# Reading a nanobody's interface with a DUF952 protein

The starting design is a 115-residue nanobody that sits against helices and strands of its target, a DUF952 domain-containing protein from Bacteroidota.

Target sequence: MDKNIIFHITTAKDWQNALKKGRYSAASLDSEGFIHSSTAEQVTDTANRFFSGQKDLVLLCIDASAIRAPLKYEAPLNHHHANPKETGLYPHIYGVIHLDEVVEVLNFPHDEDELFRLDNIKGITKHL

Starting nanobody: QVQLQESGGGLVQAGGSLRLSCAVSGITASTYNNYWYRQAPGKQRELVAIIFTNGLTAYADSAKGRFTISRDNTKNTVYLQMDNLKPEDTAVYYCNAGRLGTRYWGQGTQVTVSS

Computed backbone of the complex, before any changes:
């Protein structure tokens, strides 16, 4: 019942580059100081708000208990202005993600109407 | 009872090759990510290679181009092929099977690379 999985949305291309480099980093680590991630309850809203229309997305399923970088649950940044009811705290990863902290990588497609849904992610159930 | 048993270690001259095996029992190896780690004397244990449940692989910088992780599902066994070995590769090598909330470790096998 305890869920220690957090999720990071990225492109298949960026994940392939991380495999070649031996670690994963995102542009936000340089620009904001941390890598954005989501809980299971947050991930589809995040995908639909910020990744709409993007193809070839993957979901990195990360063991939060195993992350070496500092992990902080913080309020969303002000760039979320269009959602005033947003009150949850989001996991922010203050450093690179090491490959052995990623427990699975799942394709994250959207529907014909460009919505992302958990039901469309093969293999997600064991992480919820 | 889950058991991971490494074998295939030993003494080899620099430039040589070894193939490590990790025989897995009590679980189906392919339903876990499978890892090879190593630990040299006086150093921290470090990741060498991963094979994920979907078959993708990843390698530490020190292993790329020389080491290959693979899995034989019919034998429930994970392998590490090590080519062009260097004295710096001398370490105890451990296999590991892991997924959320669960990790199993082997006992380790010694690899010694002489110059």
């Amino acid at each position: 019942m305890d869920k220690n999985i957090i999720f990071h949305i990225t492109t298949a291309k960026d994940w392939q580059n991380a495999l070649k480099k031996g670690r994963y980093s995102a542009a936000s680590l340089d620009s904001e100081g941390f890598i954005h991630s989501s809980t299971a309850e947050q991930v589809t809203d995040t995908a639909n708000r910020f990744f709409s229309g993007q193809k070839d997305l993957v979901l990195l399923c990360i063991d939060a208990s195993a992350i070496r970088a500092p992990l902080k649950y913080e309020a969303p940044l002000n760039h979320h202005h269009a959602n005033p009811k947003e009150t949850g705290l989001y996991p922010h990863i203050y450093g690179v993600i090491h490959l052995d902290e990623v427990v699975e990588v799942l394709n994250f497609p959207h529907d014909e109407d460009e919505l992302f849904r958990l039901d469309n992610i093969k293999g997600i159930t064991k992480h919820l | 009872q889950v058991q991971l048993q490494e074998s295939g270690g030993g003494l080899v001259q620099a430039g040589g090759s070894l193939r490590l095996s990790c025989a897995v029992s009590g679980i189906t190896a392919s339903t876990y990510n499978n890892y090879w780690y190593r630990q040299a004397p006086g150093k921290q244990r470090e990741l060498v290679a991963i094979i994920f449940t979907n078959g993708l692989t990843a390698y530490a910088d020190s292993a790329k181009g020389r080491f290959t992780i693979s899995r034989d599902n019919t034998k429930n066994t994970v392998y590490l092929q090590m080519d062009n070995l260097k004295p710096e590769d001398t370490a105890v090598y451990y296999c590991n099977a892991g997924r959320l909330g669960t990790r199993y470790w082997g006992q380790g096998t010694q690899v010694t690379v002489s110059s």

Every structure here is predicted, and every binding outcome is inferred from those structures rather than measured. Numbering runs sequentially along each chain, not by an antibody scheme, and residues belong to the nanobody unless marked as the target's.

In CDR1, the first binding loop, N33 hydrogen-bonds to the backbone of target V103. Target D100 rests against the nanobody's Y35, L47 and I50, and forms hydrogen bonds with its Y37 and R103. In CDR2, I50 and A58 lie against target L99, while F52 meets target W15. Framework residue K64 bonds to the backbone of target K20, and L100 in CDR3 leans on target I5 and D63.

Each mutant is built on, and compared with, the best design so far, called the reference.

## The loops across the target's helices and strands

Q: In CDR2, A58 rests on target L99, and Y59 grazes target G22. Would A58->G with Y59->I be expected to raise or lower binding relative to the starting design?

A: Raise it, most likely, and this mutant becomes the reference. Both new residues lightly touch target L19 and L99. F52 gains packing against target V102 and V105, while I50 and R103 lose contacts with target D100. Smaller residues may let CDR2 settle onto the hydrophobic surface, though neither mutation can be credited alone.

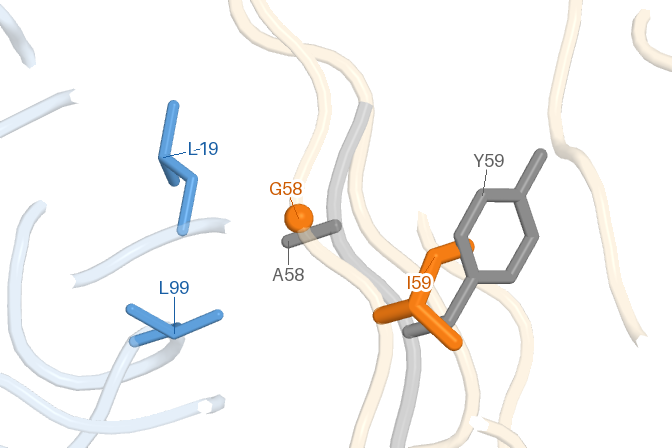
A58->G and Y59->I near target L19 and L99, with old side chains in gray, new ones in orange and target residues in blue. The close-ups each come from a single predicted structure, whose polar contacts are dashed; only those that persist from model to model count as bonds in the text.

Q: In this reference, L100 of CDR3 lies against target I5 and L128. Should L100->M be considered a gain-of-binding mutant?

A: No, it is predicted to be neutral, and the reference stays. Methionine reaches the same two residues, plausibly because it offers a similar amount of nonpolar surface.

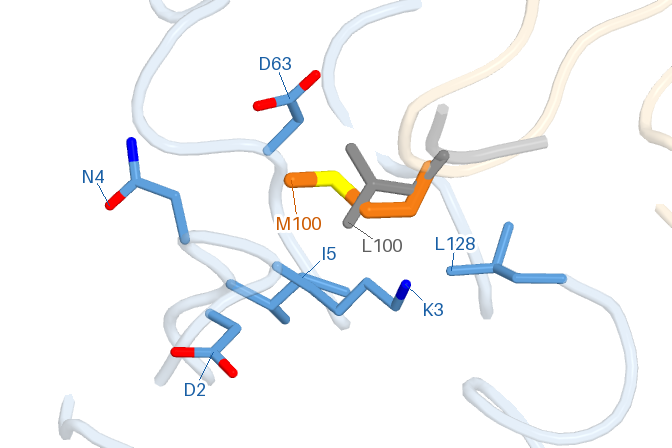
L100->M beside target I5, D63 and L128.

Q: N33 in CDR1 hydrogen-bonds to the backbone of target V103. Can you tell me if N33->Y compromises binding?

A: Yes, predicted binding is severely compromised. Tyrosine bonds instead to target E104 and the backbone of target V105, and R99 gains a salt bridge to target E104. However, F52 comes off target V102 and V105, and L100 leaves target I5. The large ring seems to buy polar contacts at the cost of hydrophobic packing.

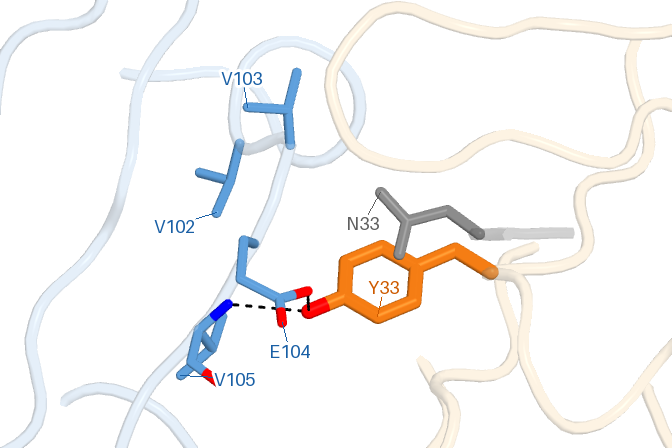
N33->Y along target V102, V103, E104 and V105.

Q: N54 in CDR2 brushes target V105, and L100 contacts target I5 and L128. Is the mutant carrying N54->Y and L100->F a poorer binder than the reference?

A: Yes, it is modelled as a poorer binder. Y54 hydrogen-bonds to target W15 and lies on target V105, which F52 no longer packs against. F100 meets target E104, I124 and L128. Either added ring could be disturbing the fit.

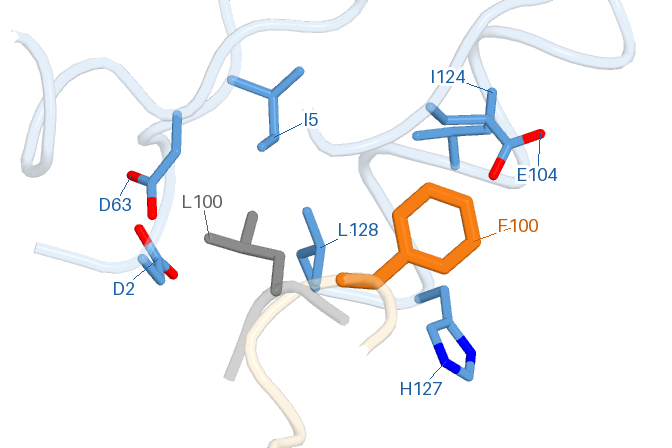
L100->F, from the double mutant, among target I5, E104, I124 and L128.

Q: L56 in CDR2 sits against target L19. Relative to the reference, would L56->R be expected to raise or lower binding?

A: Lower it, most likely. Arginine still lies on target L19, but F52 loses its packing with target V105. A long, positively charged side chain may suit this spot poorly.

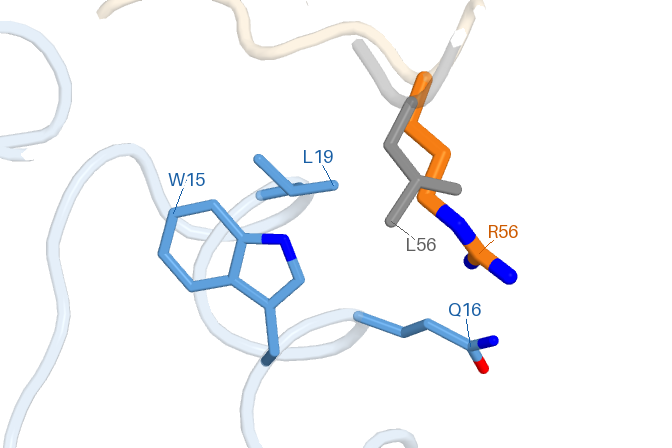
L56->R next to target W15, Q16 and L19.

Q: L100 normally touches target I5 and L128. Should L100->F on its own count as a gain-of-binding mutation?

A: No, computed binding is about the same, so leucine stays. The ring moves to target K126 and H127, and F52 again loses target V105. This suggests that the earlier double mutant suffers from N54->Y, alone or in combination.

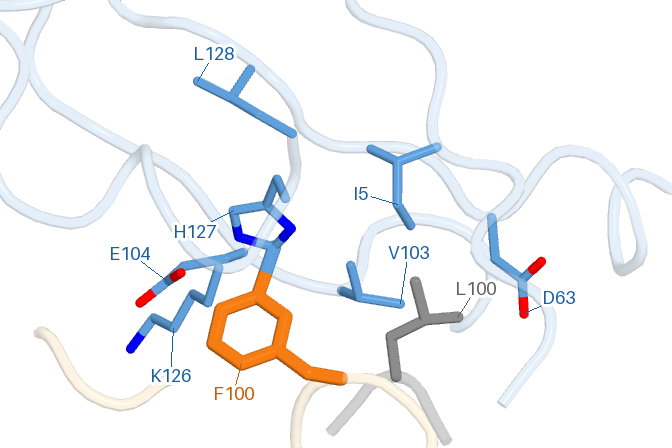
L100->F near target I5, K126, H127 and L128.

Q: T53 in CDR2 forms a hydrogen bond with target E104. Does T53->N compromise binding?

A: Yes, binding is predicted to weaken. Asparagine also bonds to target E104, so the contacts do not explain the loss. Threonine's compact, branched shape may support the loop better.

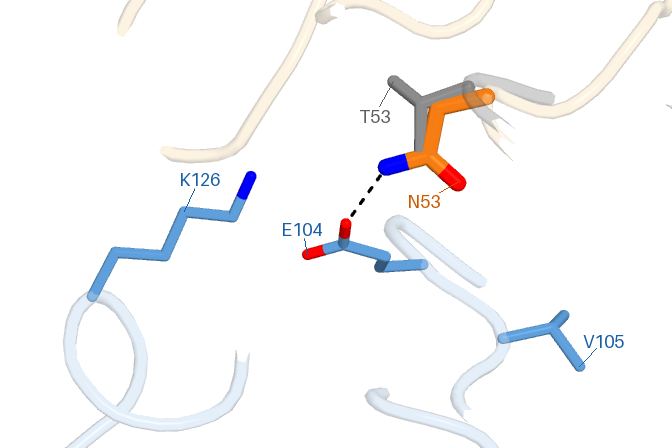
T53->N with target E104, V105 and K126.

## CDR2 and CDR3 side by side

Q: G58 in CDR2 makes only glancing contact with target L19 and L99. Is the G58->Q mutant a poorer binder than the reference?

A: Yes, a far poorer one by prediction. The nanobody cannot be placed reliably on the target, which leaves no new contacts to read. There is probably too little room here for glutamine, whereas glycine and the original alanine both fit.

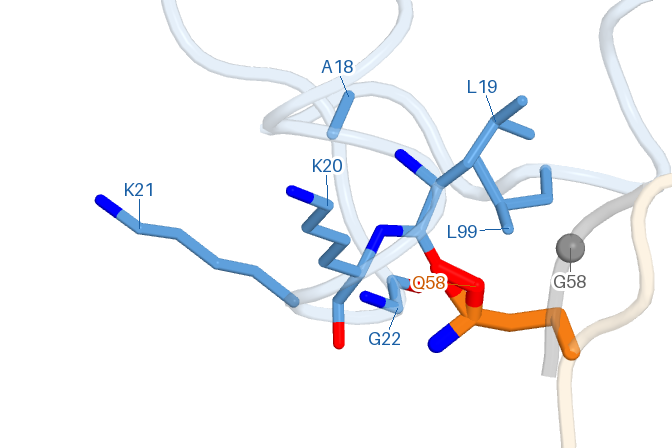
G58->Q near target L19, K20, G22 and L99.

Q: Also in CDR2, I50 presses on target L99, and N54 skims target V105. Would I50->Y with N54->K be expected to raise or lower binding?

A: Lower it sharply, most likely, and no dependable binding arrangement emerges. Tyrosine might crowd target L99, or lysine might bring an unwelcome charge, but their effects cannot be separated.

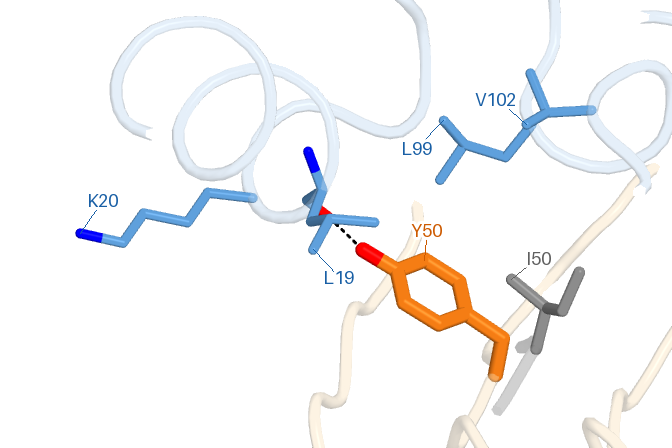
I50->Y, from the double mutant, beside target L19, L99 and V102.

Q: F52 in CDR2 nestles among target W15, L19, V102 and V105. Should F52->L be considered a gain-of-binding mutant?

A: No, it is predicted to lose a great deal of binding, and its placement becomes uncertain. Leucine is hydrophobic too, but probably cannot span this patch as a broad, flat ring does.

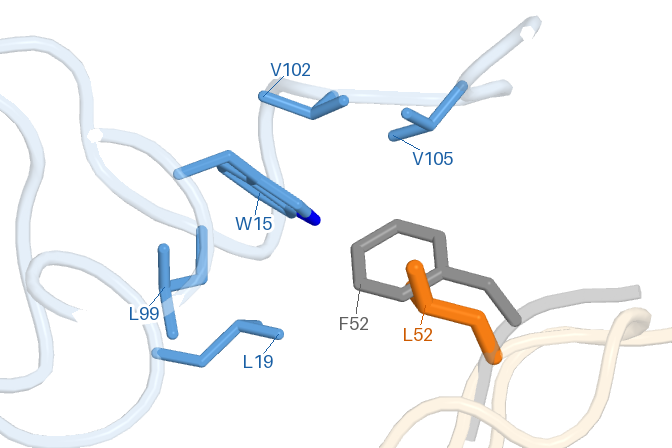
F52->L amid target W15, L19, V102 and V105.

Q: R99 in CDR3 has no lasting contact with the target. Can you tell me if R99->H compromises binding?

A: No, modelled binding is intact, and the reference is unchanged. Histidine just reaches target E104, while L100 slips off target I5. The arginine appears to contribute little.

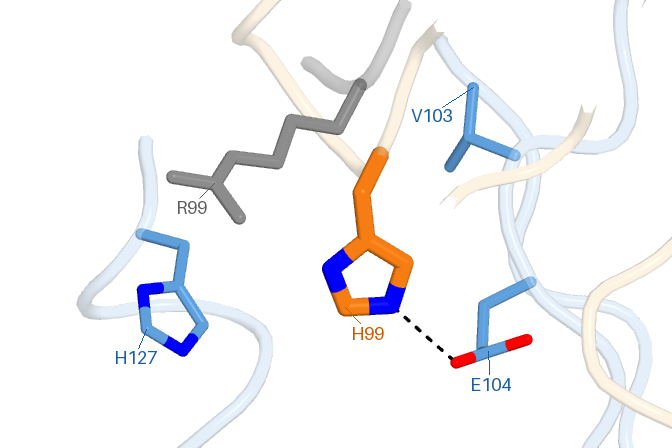
R99->H near target V103, E104 and H127.

Q: Next door, L100 rests against target I5 and L128. Is the L100->R mutant a poorer binder than the reference?

A: No, it is predicted to be equivalent, and it is not carried forward. Arginine keeps both contacts and adds hydrogen bonds to the backbones of target K3 and H127. Those bonds may only repay the cost of drawing a flexible, charged group away from water.

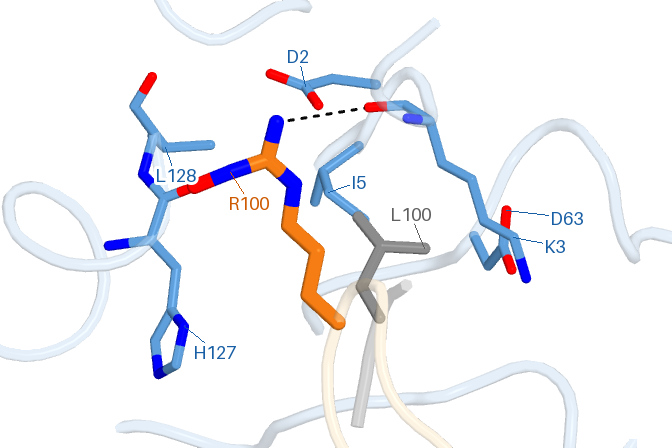
L100->R among target K3, I5, H127 and L128.

Q: F52 covers target W15, L19, V102 and V105, whereas R99 has no steady partner. Would F52->M with R99->P be expected to raise or lower binding?

A: Lower it greatly, most likely, with no trustworthy model of the complex. Given the leucine result, losing the ring is a plausible cause, but proline could also distort CDR3.

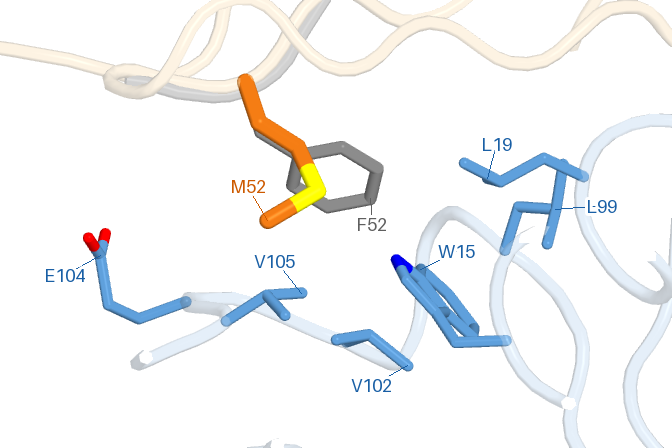
F52->M near target W15, L19, V102 and V105, with the mutant laid onto the reference's pose.

Q: F52's partners, target W15, L19, V102 and V105, are all hydrophobic. Should F52->R count as a gain-of-binding mutation?

A: No, the computed loss is large, and the nanobody again finds no convincing position. Arginine would both remove the ring and put a charge against nonpolar side chains.

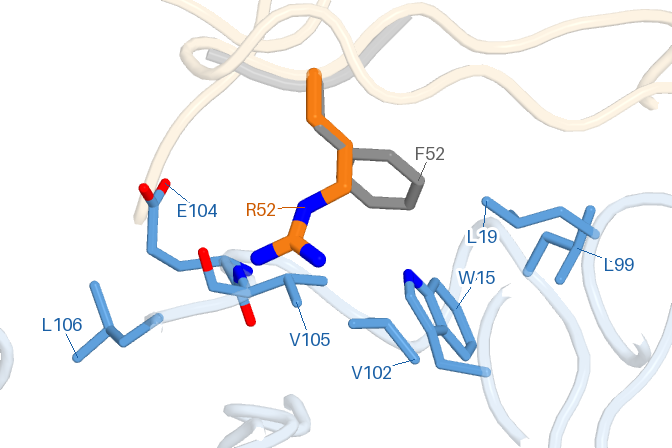
F52->R overlaid on the reference's pose, with target W15, L19, V102 and V105.

## CDR1 and CDR2 around the hydrophobic patch

Q: T57 in CDR2 only grazes target L19. Does T57->K compromise binding?

A: It doesn't; it is predicted to strengthen it, and this mutant becomes the reference. Lysine still only grazes target L19, but I59 gains a backbone-to-backbone hydrogen bond with that residue. The benefit may therefore be indirect, arising from how this stretch of backbone sits.

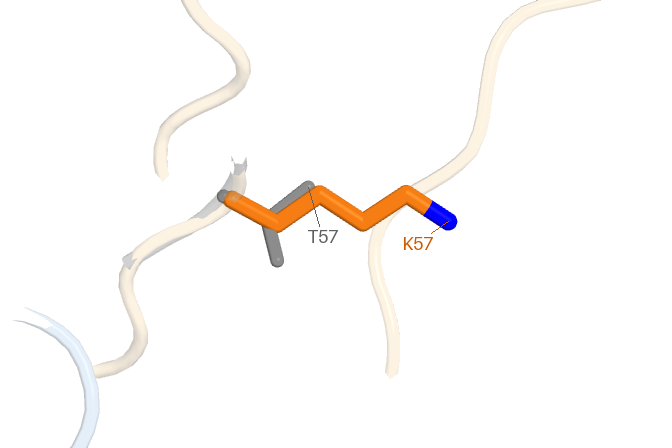
T57->K, with no target residue close enough to be drawn.

Q: T53 still hydrogen-bonds to target E104. Is the T53->H mutant a poorer binder than the new reference?

A: Yes, it is expected to bind less well. Histidine both bonds to and lies against target E104, which also gains a salt bridge from R99, while L100 loses target D63. Both replacements of T53 keep the hydrogen bond and fare worse, suggesting that size or shape matters here.

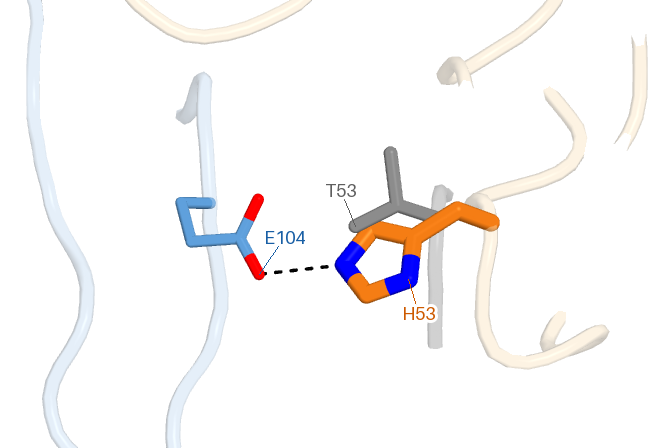
T53->H beside target E104.

Q: N33 in CDR1 holds the backbone of target V103 by a hydrogen bond. Relative to the reference, would N33->S be expected to raise or lower binding?

A: Lower it, most likely, and by a wide margin. Serine keeps the bond, T53 gains packing with target E104, and L100 meets target N4, but I59 loses its backbone bond to target L19. Making the same bond with a shorter side chain may pull the nanobody out of position.

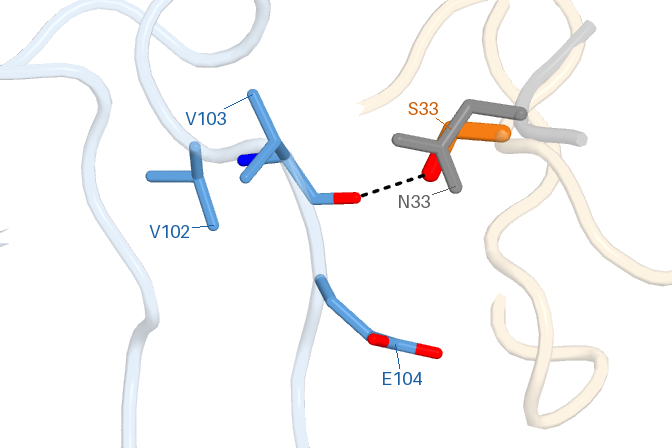
N33->S along target V102, V103 and E104.

Q: L56 in CDR2 leans on target L19. Should L56->E be considered a gain-of-binding mutant?

A: Yes, the predicted gain is large, and it becomes the reference. Glutamate keeps the contact with target L19 and adds hydrogen bonds to target W15 and Q16, although N54 loses one to the backbone of target V105. Its carbon stem probably stands in for leucine while its carboxylate accepts bonds from the target's side-chain NH groups, which arginine cannot do.

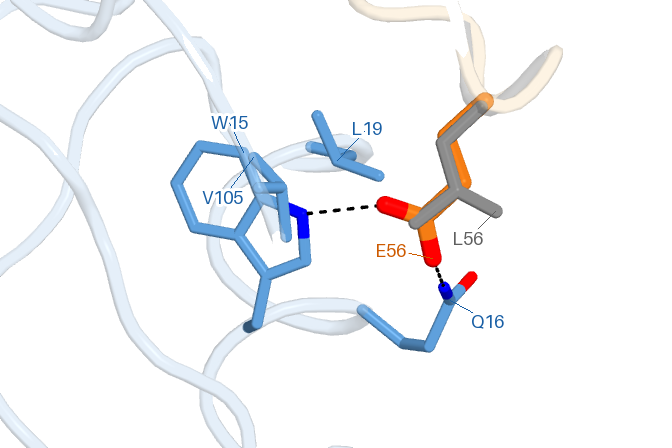
L56->E with target W15, Q16, L19 and V105.

## The whole interface

The best design carries L56->E, T57->K, A58->G and Y59->I. It is predicted to bind far better than the starting design, and its interface is modelled with confidence.

Final nanobody: QVQLQESGGGLVQAGGSLRLSCAVSGITASTYNNYWYRQAPGKQRELVAIIFTNGEKGIADSAKGRFTISRDNTKNTVYLQMDNLKPEDTAVYYCNAGRLGTRYWGQGTQVTVSS

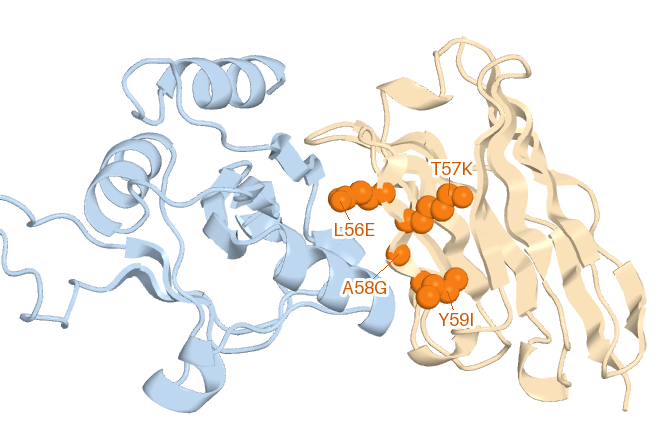
The final complex, with the target in pale blue, the nanobody in pale orange and the side chains that differ from the start as orange spheres.

The predictions favor a hydrophobic center bordered by well-placed hydrogen bonds. At the center, phenylalanine at position 52 spans target W15, L19, V102 and V105, with I50 alongside on target L99. Around it, they favor asparagine at 33 for the backbone of target V103, threonine at 53 for target E104, and glutamate at 56 for target W15 and Q16. The nanobody's Y35, Y37 and L47 hold target D100, though no mutant tests them.

Near target L19, the predictions favor lysine at 57 and the pairing of glycine at 58 with isoleucine at 59. CDR3 is more forgiving: histidine at 99, or methionine, phenylalanine or arginine at 100, leaves computed binding about the same.

The predictions argue against giving up the ring at 52, resizing 33, enlarging 53, placing arginine at 56 or putting a long side chain at 58. Bulkier residues at 50 and 54 are suspect, though seen only in double mutants. On this target, an extra hydrogen bond looks most promising when the existing hydrophobic packing stays in place.